A binder for this site on the YwqK family antitoxin of Corynebacterium alimapuense had to cover aromatic and aliphatic side chains on strands and loops while accommodating the charged groups scattered among them. All structures and binding outcomes described here were computational predictions, and none was measured in an assay.

The target sequence was: MIIKGDILTHFHSGGETKARGRIVADDPARMVGRWEFFKKAGFLWNIGNFDEDSRKHGDWTRYREDGSVEVAQVFEHGRRIS

The starting nanobody was: QVQLQESGGGLVQAGGSLRLSCAGSGRFSDNYIIAWFRQAPGKEREFVSSIFWDTGSTVYRDSVKGRFTIARDNAANAVYLQMNSLKPEDTAVYYCAAIELYTGLRYWGQGTQVTVSS

Structure prediction before any mutation:
């Protein structure tokens, strides 16, 4: 994985992007804000936000390889509400 | 949810070595980051090192680079921190953490004391 400033990028074993998003600098494993997750084939699989305590918050969307929505979820501070 | 058990702390002379272990009660997922943190008295908990469970990719705090090595053992469901060339400033309680990549959830161990005497 690579950390540049407060952006963490993690890779699949083949070198393809697996996950990317912001971390808190004094705790580089604390994920905050917008995060993007990619399958090994390269397509965006999941996207959403973490709150300041690294809990899922707001809209979270999972995609099929063709770009259509597979799952749409809404969270409030880690709790799924829809 | 995973429970974590640290071991391997103790008292060691400056320049010495210790190996910390962190064992998970449940199988670590390919989406876990396993990390070591430390906290000295009167100081904030600070990041030491981490390893991605799926690839073995590692990160180190600058002050421990070249002295500490983090490694995984998939069969044992465990992570190790080899600490060489220890200094008095490495004295702290060392905590293992498991962080789920997709959820941000953190699971903490109880900590193990490392004391480096001059």
């Amino acid at each position: 994985m690579i950390i540049k400033g407060d952006i963490l990028t993690h890779f699949h074993s083949g070198g393809e992007t697996k996950a990317r998003g912001r971390i808190v600098a004094d705790d580089p494993a604390r994920m905050v804000g917008r995060w993007e997750f990619f399958k090994k084939a390269g397509f965006l699989w999941n996207i959403g936000n973490f709150d300041e305590d690294s809990r899922k918050h707001g809209d979270w969307t999972r995609y099929r390889e063709d770009g259509s929505v597979e799952v749409a979820q809404v969270f409030e501070h880690g709790r799924r509400i829809s | 949810q995973v429970q974590l058990q640290e071991s391997g702390g103790g008292l060691v002379q400056a320049g010495g070595s210790l190996r910390l272990s962190c064992a998970g009660s449940g199988r670590f997922s390919d989406n876990y980051i396993i990390a070591w943190f430390r906290q000295a008295p009167g100081k904030e908990r600070e990041f030491v090192s981490s390893i991605f469970w799926d690839t073995g990719s590692t990160v180190y705090r600058d002050s421990v680079k070249g002295r500490f090595t983090i490694a995984r053992d998939n069969a044992a469901n465990a992570v190790y921190l080899q600490m060489n060339s220890l200094k008095p400033e490495d004295t702290a309680v060392y905590y293992c953490a498991a962080i789920e990549l997709y959820t941000g959830l953190r699971y903490w161990g109880q900590g193990t004391q490392v004391t480096v005497s001059s």

Residues were numbered sequentially along each chain, not by an antibody scheme. Substitutions were all in the binder, and three-letter names denote target residues unless assigned to the binder. Each mutant was built on and compared with the best design up to that point, termed the working design.

The first mutant changed phenylalanine 52 to tyrosine in CDR2, where the original ring lay against the target's Met1 and His10. It was predicted to come out behind the working design. No reliable binding geometry emerged, possibly because the added hydroxyl was poorly accommodated.

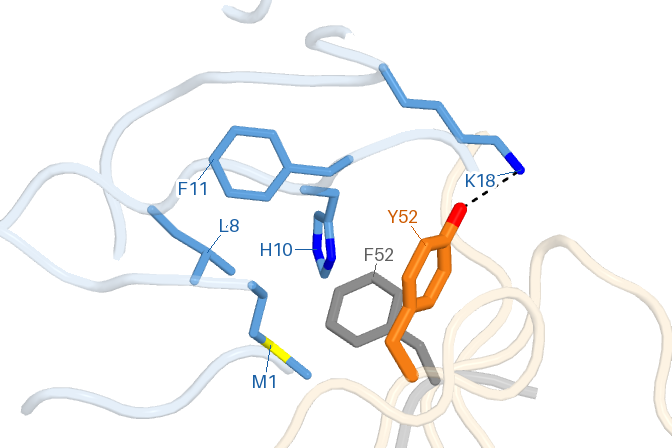
Phenylalanine 52 to tyrosine near Met1 and His10, with the old side chain gray, the new one orange and target residues blue. Each close-up shows one of several predicted models, with close polar atoms joined by dashes; only those that persist from model to model count as bonds in the text.

Threonine 103 to serine altered a CDR3 residue that grazed Phe50, Ser54, Arg55 and Lys56. This variant was modelled as about equally effective and was not retained. Serine still brushed Phe50, Ser54 and Lys56, suggesting that the methyl group contributed little.

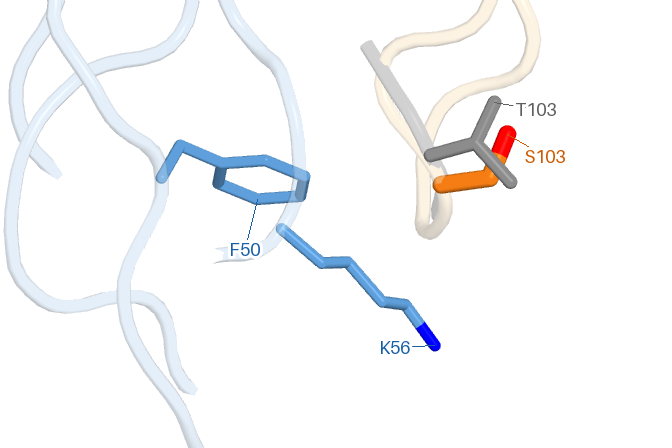
Threonine 103 to serine, with target Phe50 and Lys56.

Leucine 101 to phenylalanine replaced a CDR3 side chain resting on Ala19 and Phe37. The predicted interaction was weaker than that of the working design. The binder could not be placed with confidence; a rigid ring may have fitted this hydrophobic patch poorly.

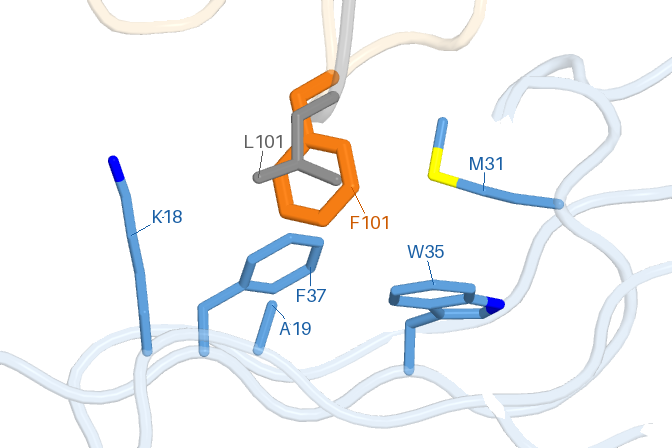
Leucine 101 to phenylalanine, with target Ala19, Trp35 and Phe37.

Tyrosine 102 to lysine was paired with arginine 106 to lysine in CDR3. The tyrosine had lain against Phe37 and Trp45, while the arginine hydrogen-bonded to the Ala29 backbone and contacted the like-charged Arg30. The mutant was computed to fall far behind, and its placement was uncertain. Loss of aromatic packing was a plausible cause, although the substitutions were not separated.

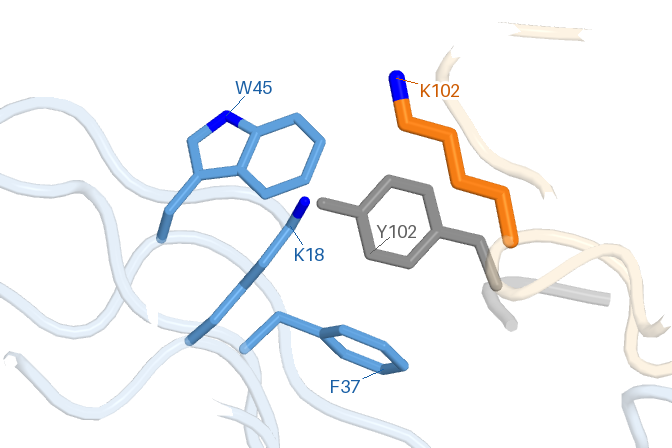
Tyrosine 102 to lysine, with target Phe37 and Trp45.

Serine 57 to histidine removed a CDR2 hydroxyl that hydrogen-bonded to the Met1 backbone. The variant was a weaker predicted binder. It lacked a dependable docked structure, perhaps because the larger imidazole could not reproduce that close bond.

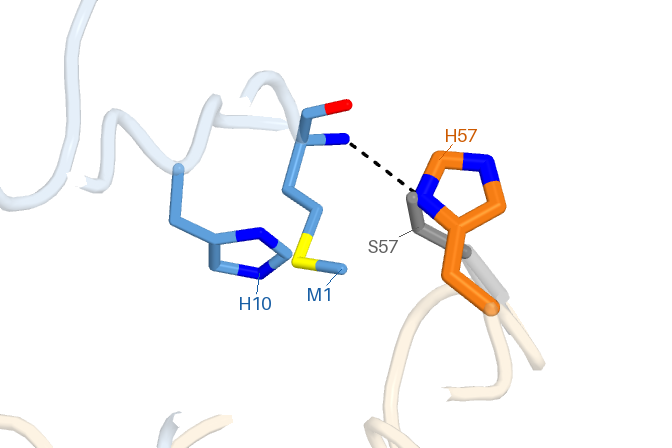
Serine 57 to histidine, with target Met1 and His10.

Glutamate 100 to aspartate shortened a CDR3 residue that only skimmed Met31. The modelled interaction was stronger, and this mutant became the working design. Aspartate remained equally peripheral, but binder Leu101 exchanged its contact with Phe37 for one with Trp35. The benefit may therefore have been indirect, arising from a shift in the loop.

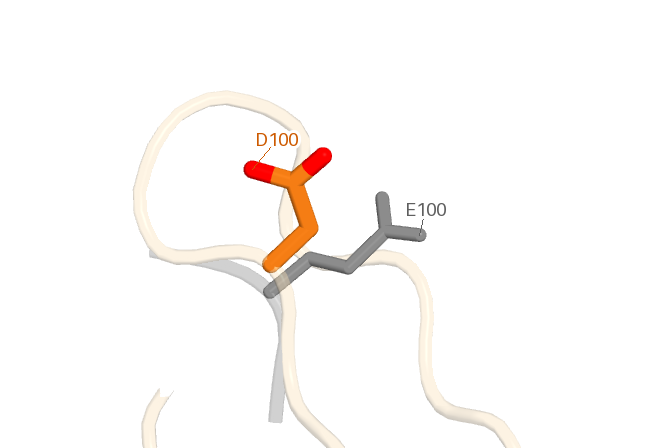
Glutamate 100 to aspartate, with no target residue near enough to be drawn.

Tyrosine 102 to phenylalanine was combined with glycine 104 to aspartate. The tyrosine had contacted Lys18, Phe37 and Trp45, and the CDR3 glycine lay at the margin of Met31, Phe50 and Ser54. The pair came out far behind in the prediction. No trustworthy complex was obtained, and either the lost hydroxyl or the added carboxylate could have been responsible.

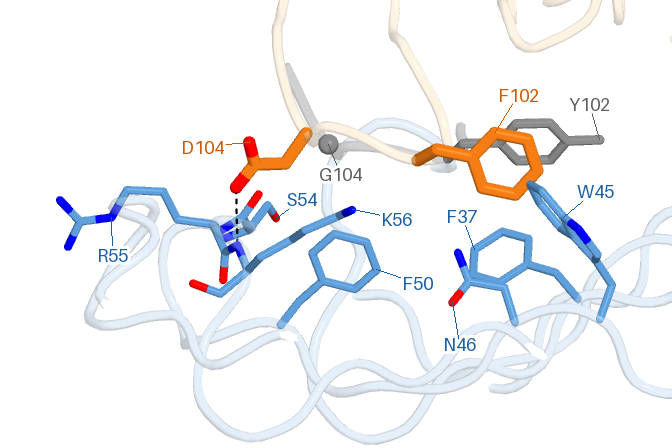
Tyrosine 102 to phenylalanine and glycine 104 to aspartate, with target Phe37, Trp45, Phe50 and Ser54.

Glycine 104 to valine accompanied arginine 106 to lysine, altering the glycine beside Met31, Phe50 and Ser54 and the arginine that touched Ala29 and bonded to its backbone. This variant was expected to be a much weaker binder. Its orientation was unresolved; branched valine might have strained the loop, but a contribution from lysine was not excluded.

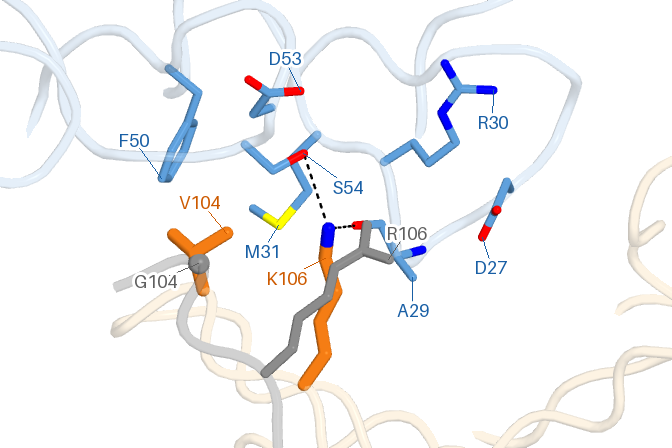
Glycine 104 to valine and arginine 106 to lysine, with target Ala29, Met31 and Phe50.

Asparagine 31 to histidine, in CDR1, was made together with leucine 101 to methionine. The asparagine by then only grazed Lys18, whereas the leucine rested on Ala19, Met31 and Trp35. Carrying both, the binder formed a much stronger predicted interaction and became the working design. Histidine stayed marginal to Lys18, and methionine kept the contacts with Met31 and Trp35. Binder Asp54 gained packing against His10, while binder Arg106 lost packing against Ala29. Flexible methionine may have let the interface settle better, but neither substitution could be credited alone.

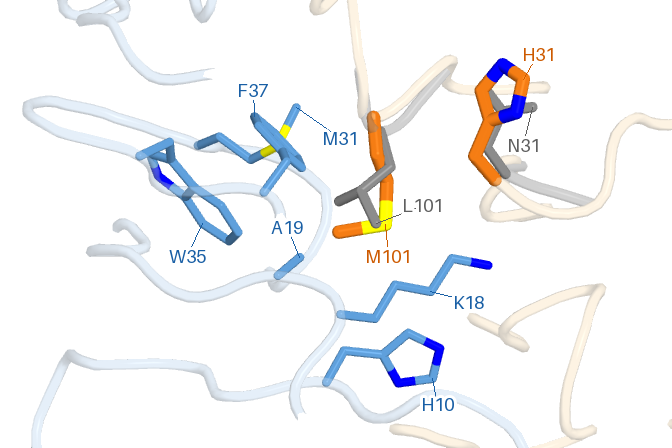
Asparagine 31 to histidine and leucine 101 to methionine, with target Lys18, Met31 and Trp35.

Threonine 103 to tyrosine enlarged the residue bordering Phe50, Ser54 and Lys56. The mutant was predicted to trail the working design by a wide margin. Tyrosine made only glancing contacts with Phe50, Lys56 and Arg62, and binder Tyr102 gained a backbone hydrogen bond to Lys56. These contacts did not explain the loss.

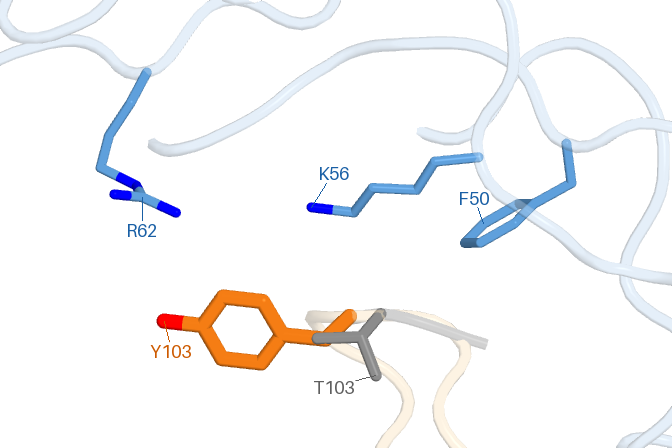
Threonine 103 to tyrosine, with target Phe50, Lys56 and Arg62.

Aspartate 54 to asparagine neutralized a CDR2 residue that formed a salt bridge with Lys18 and both touched and hydrogen-bonded to His10. The variant was a far weaker binder in the model. Asparagine merely brushed Phe11, His12, Ser13 and Lys18. Binder Asp30 took over the salt bridge, and binder Phe52 moved from Met1 and Leu8 toward Lys18, suggesting that the carboxylate had held CDR2 in register.

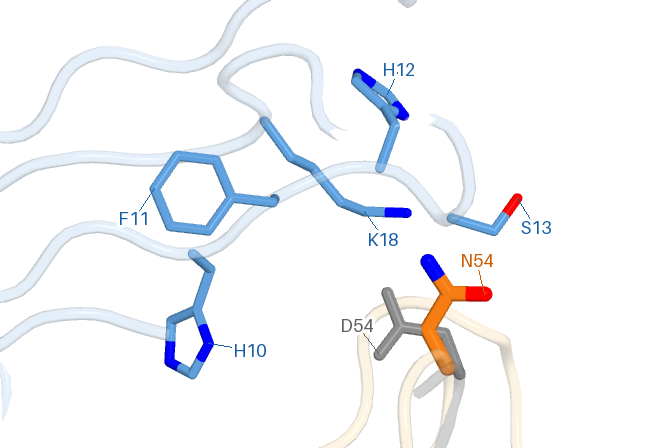
Aspartate 54 to asparagine, with target His10, His12 and Lys18.

Tyrosine 102 to tryptophan and glycine 104 to lysine enlarged both the ring on Phe37 and Trp45 and the residue beside Met31, Phe50 and Ser54. The computed interaction was much weaker. No credible arrangement was found, consistent with crowding at either position.

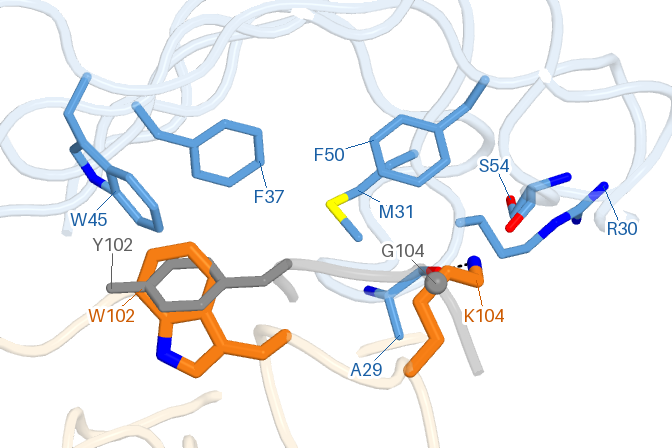
Tyrosine 102 to tryptophan and glycine 104 to lysine, with target Met31, Phe37, Trp45 and Phe50.

Valine 59 to isoleucine extended a CDR2 side chain that rested on Pro28. The mutant was predicted to come out ahead and was adopted as the working design. Isoleucine reached Met1 and Ile3 as well as Pro28, so its extra carbon probably filled this nonpolar patch more completely.

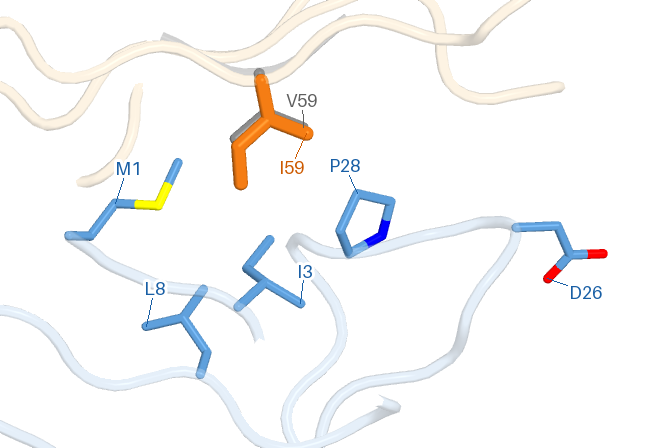
Valine 59 to isoleucine, with target Met1, Ile3 and Pro28.

Arginine 106 to histidine replaced a residue that now formed a salt bridge with Asp27 and bonded to the Ala29 backbone, close to the like-charged Arg30. The variant was expected to bind about equally well, and arginine was kept. Histidine only skimmed Ala29 and Ser54; relief of repulsion from Arg30 may have offset the lost bonds.

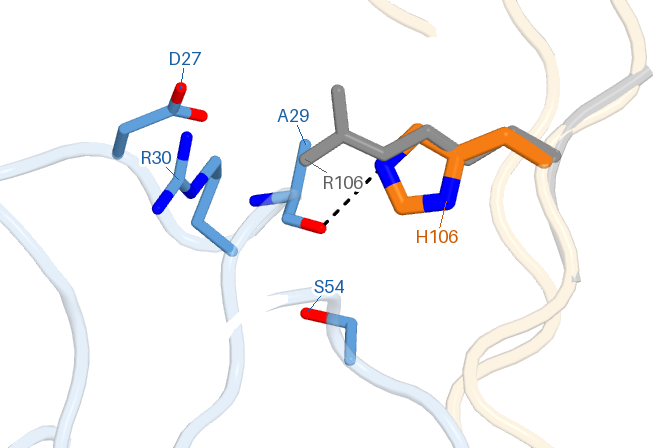
Arginine 106 to histidine, with target Asp27, Ala29 and Arg30.

Phenylalanine 52 to glycine deleted the ring lying against Met1, Leu8 and His10. The predicted interaction was far weaker. Glycine scarcely reached Met1, and binder Asp54 and Thr55 lost their packing against His10. New contacts elsewhere, including binder Ile33 with Met1, apparently could not replace the ring's hydrophobic surface.

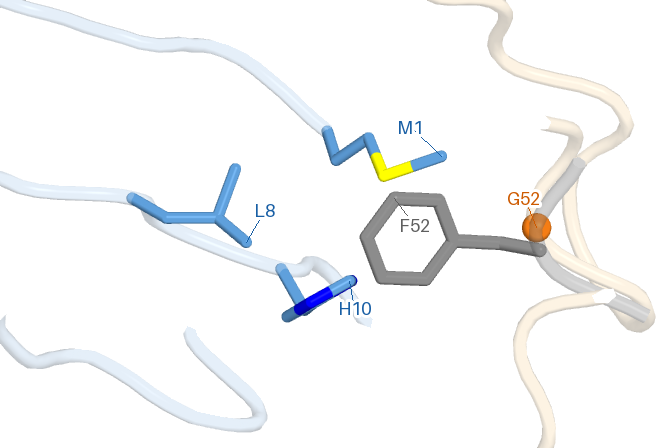
Phenylalanine 52 to glycine, with target Met1, Leu8 and His10.

Glycine 104 to aspartate was then made alone, at the edge of Met31, Phe50 and Ser54. It fell far behind in the calculation, with no well-defined complex. This substitution was thus sufficient for a large loss. Given the pairs containing valine and lysine, limited space or a need for glycine's backbone freedom seemed likelier than charge alone.

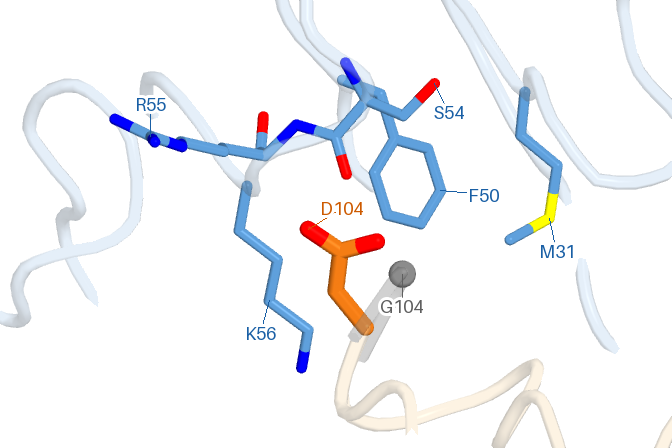
Glycine 104 to aspartate, with target Met31, Phe50 and Ser54.

Isoleucine 59 to threonine put a smaller, polar residue in place of the one spanning Met1, Ile3 and Pro28. The variant was modelled as a weaker binder. Threonine retained Met1 and Pro28 but lost Ile3, supporting a need for nonpolar reach.

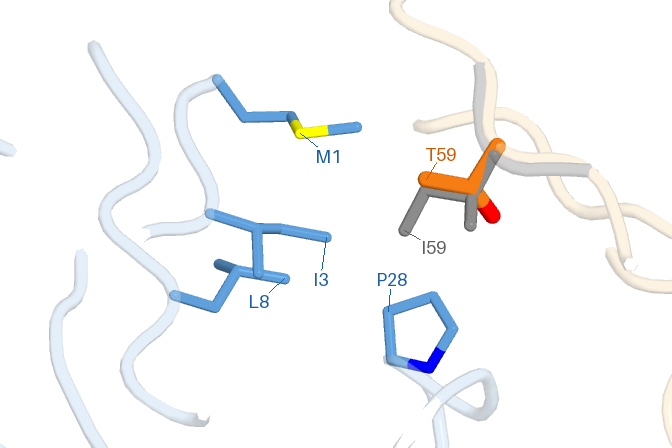
Isoleucine 59 to threonine, with target Met1, Ile3 and Pro28.

Threonine 103 to serine was repeated on the current working design, where threonine still bordered Phe50, Ser54 and Lys56. The predicted interaction roughly matched that of the working design, which was retained. Serine kept the same light contacts, again implying that the methyl group was dispensable.

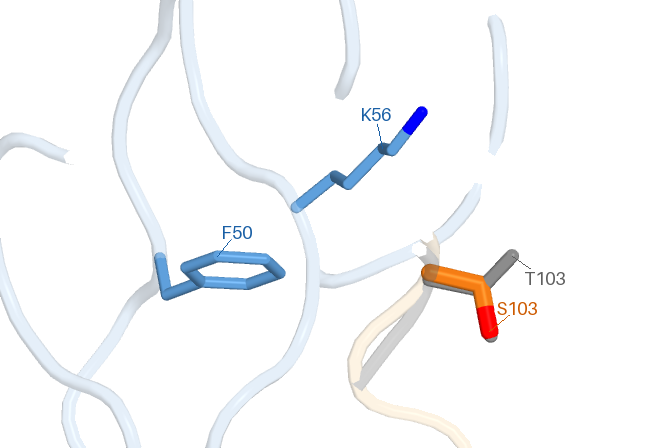
Threonine 103 to serine in the later design, with target Phe50 and Lys56.

Isoleucine 59 to tryptophan introduced an indole where isoleucine lay against Met1, Ile3 and Pro28. The mutant was predicted to come out far behind. Tryptophan touched the same residues, and binder Ile33 gained contact with Ala29. The contacts did not account for the loss, although the ring may have been too bulky.

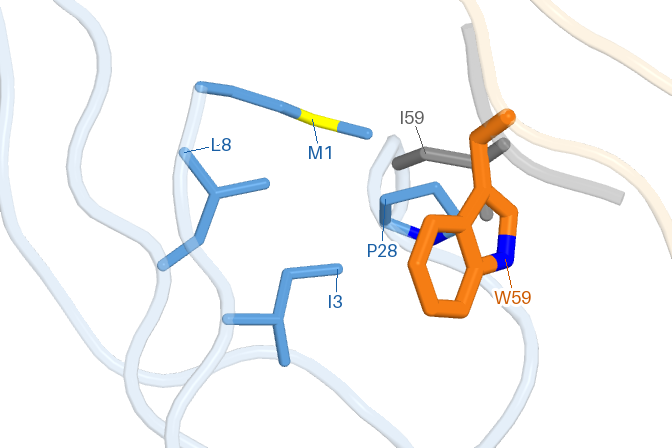
Isoleucine 59 to tryptophan, with target Met1, Ile3 and Pro28.

The best design overall carried asparagine 31 to histidine, valine 59 to isoleucine, glutamate 100 to aspartate and leucine 101 to methionine. Its interface was modelled with confidence, and its predicted binding was far stronger than that of the starting nanobody.

Its sequence was: QVQLQESGGGLVQAGGSLRLSCAGSGRFSDHYIIAWFRQAPGKEREFVSSIFWDTGSTIYRDSVKGRFTIARDNAANAVYLQMNSLKPEDTAVYYCAAIDMYTGLRYWGQGTQVTVSS

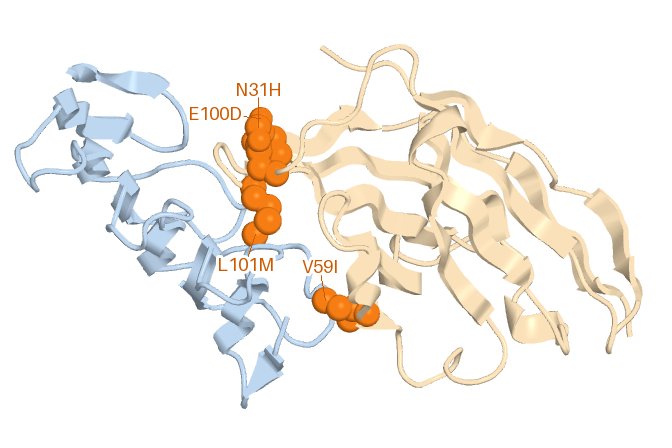
The final complex, with the target pale blue, the binder pale orange and side chains differing from the start as orange spheres.

The predictions favored a binder with closely fitted hydrophobic side chains and a well-placed negative charge. In CDR2, this meant phenylalanine at 52 against the target's Met1, Leu8 and His10, aspartate at 54 for His10 and Lys18, serine at 57 for the Met1 backbone, and isoleucine at 59 across Met1, Ile3 and Pro28. In CDR3, they favored aspartate at 100, methionine at 101 against Met31 and Trp35, tyrosine at 102 against Phe37 and Trp45, and glycine at 104. Methionine 101 was tested only with histidine 31, however, and tyrosine 102 was replaced only in double mutants. Binder framework residues Phe37 and Phe47 covered the target's Asp27 and Pro28 but were never varied. Position 103 tolerated serine, and position 106 tolerated histidine. The predictions disfavored neutralizing position 54, removing or hydroxylating the ring at 52, placing a small polar residue at 59, introducing bulky rings at 57, 59, 101 or 103, and adding a side chain at 104.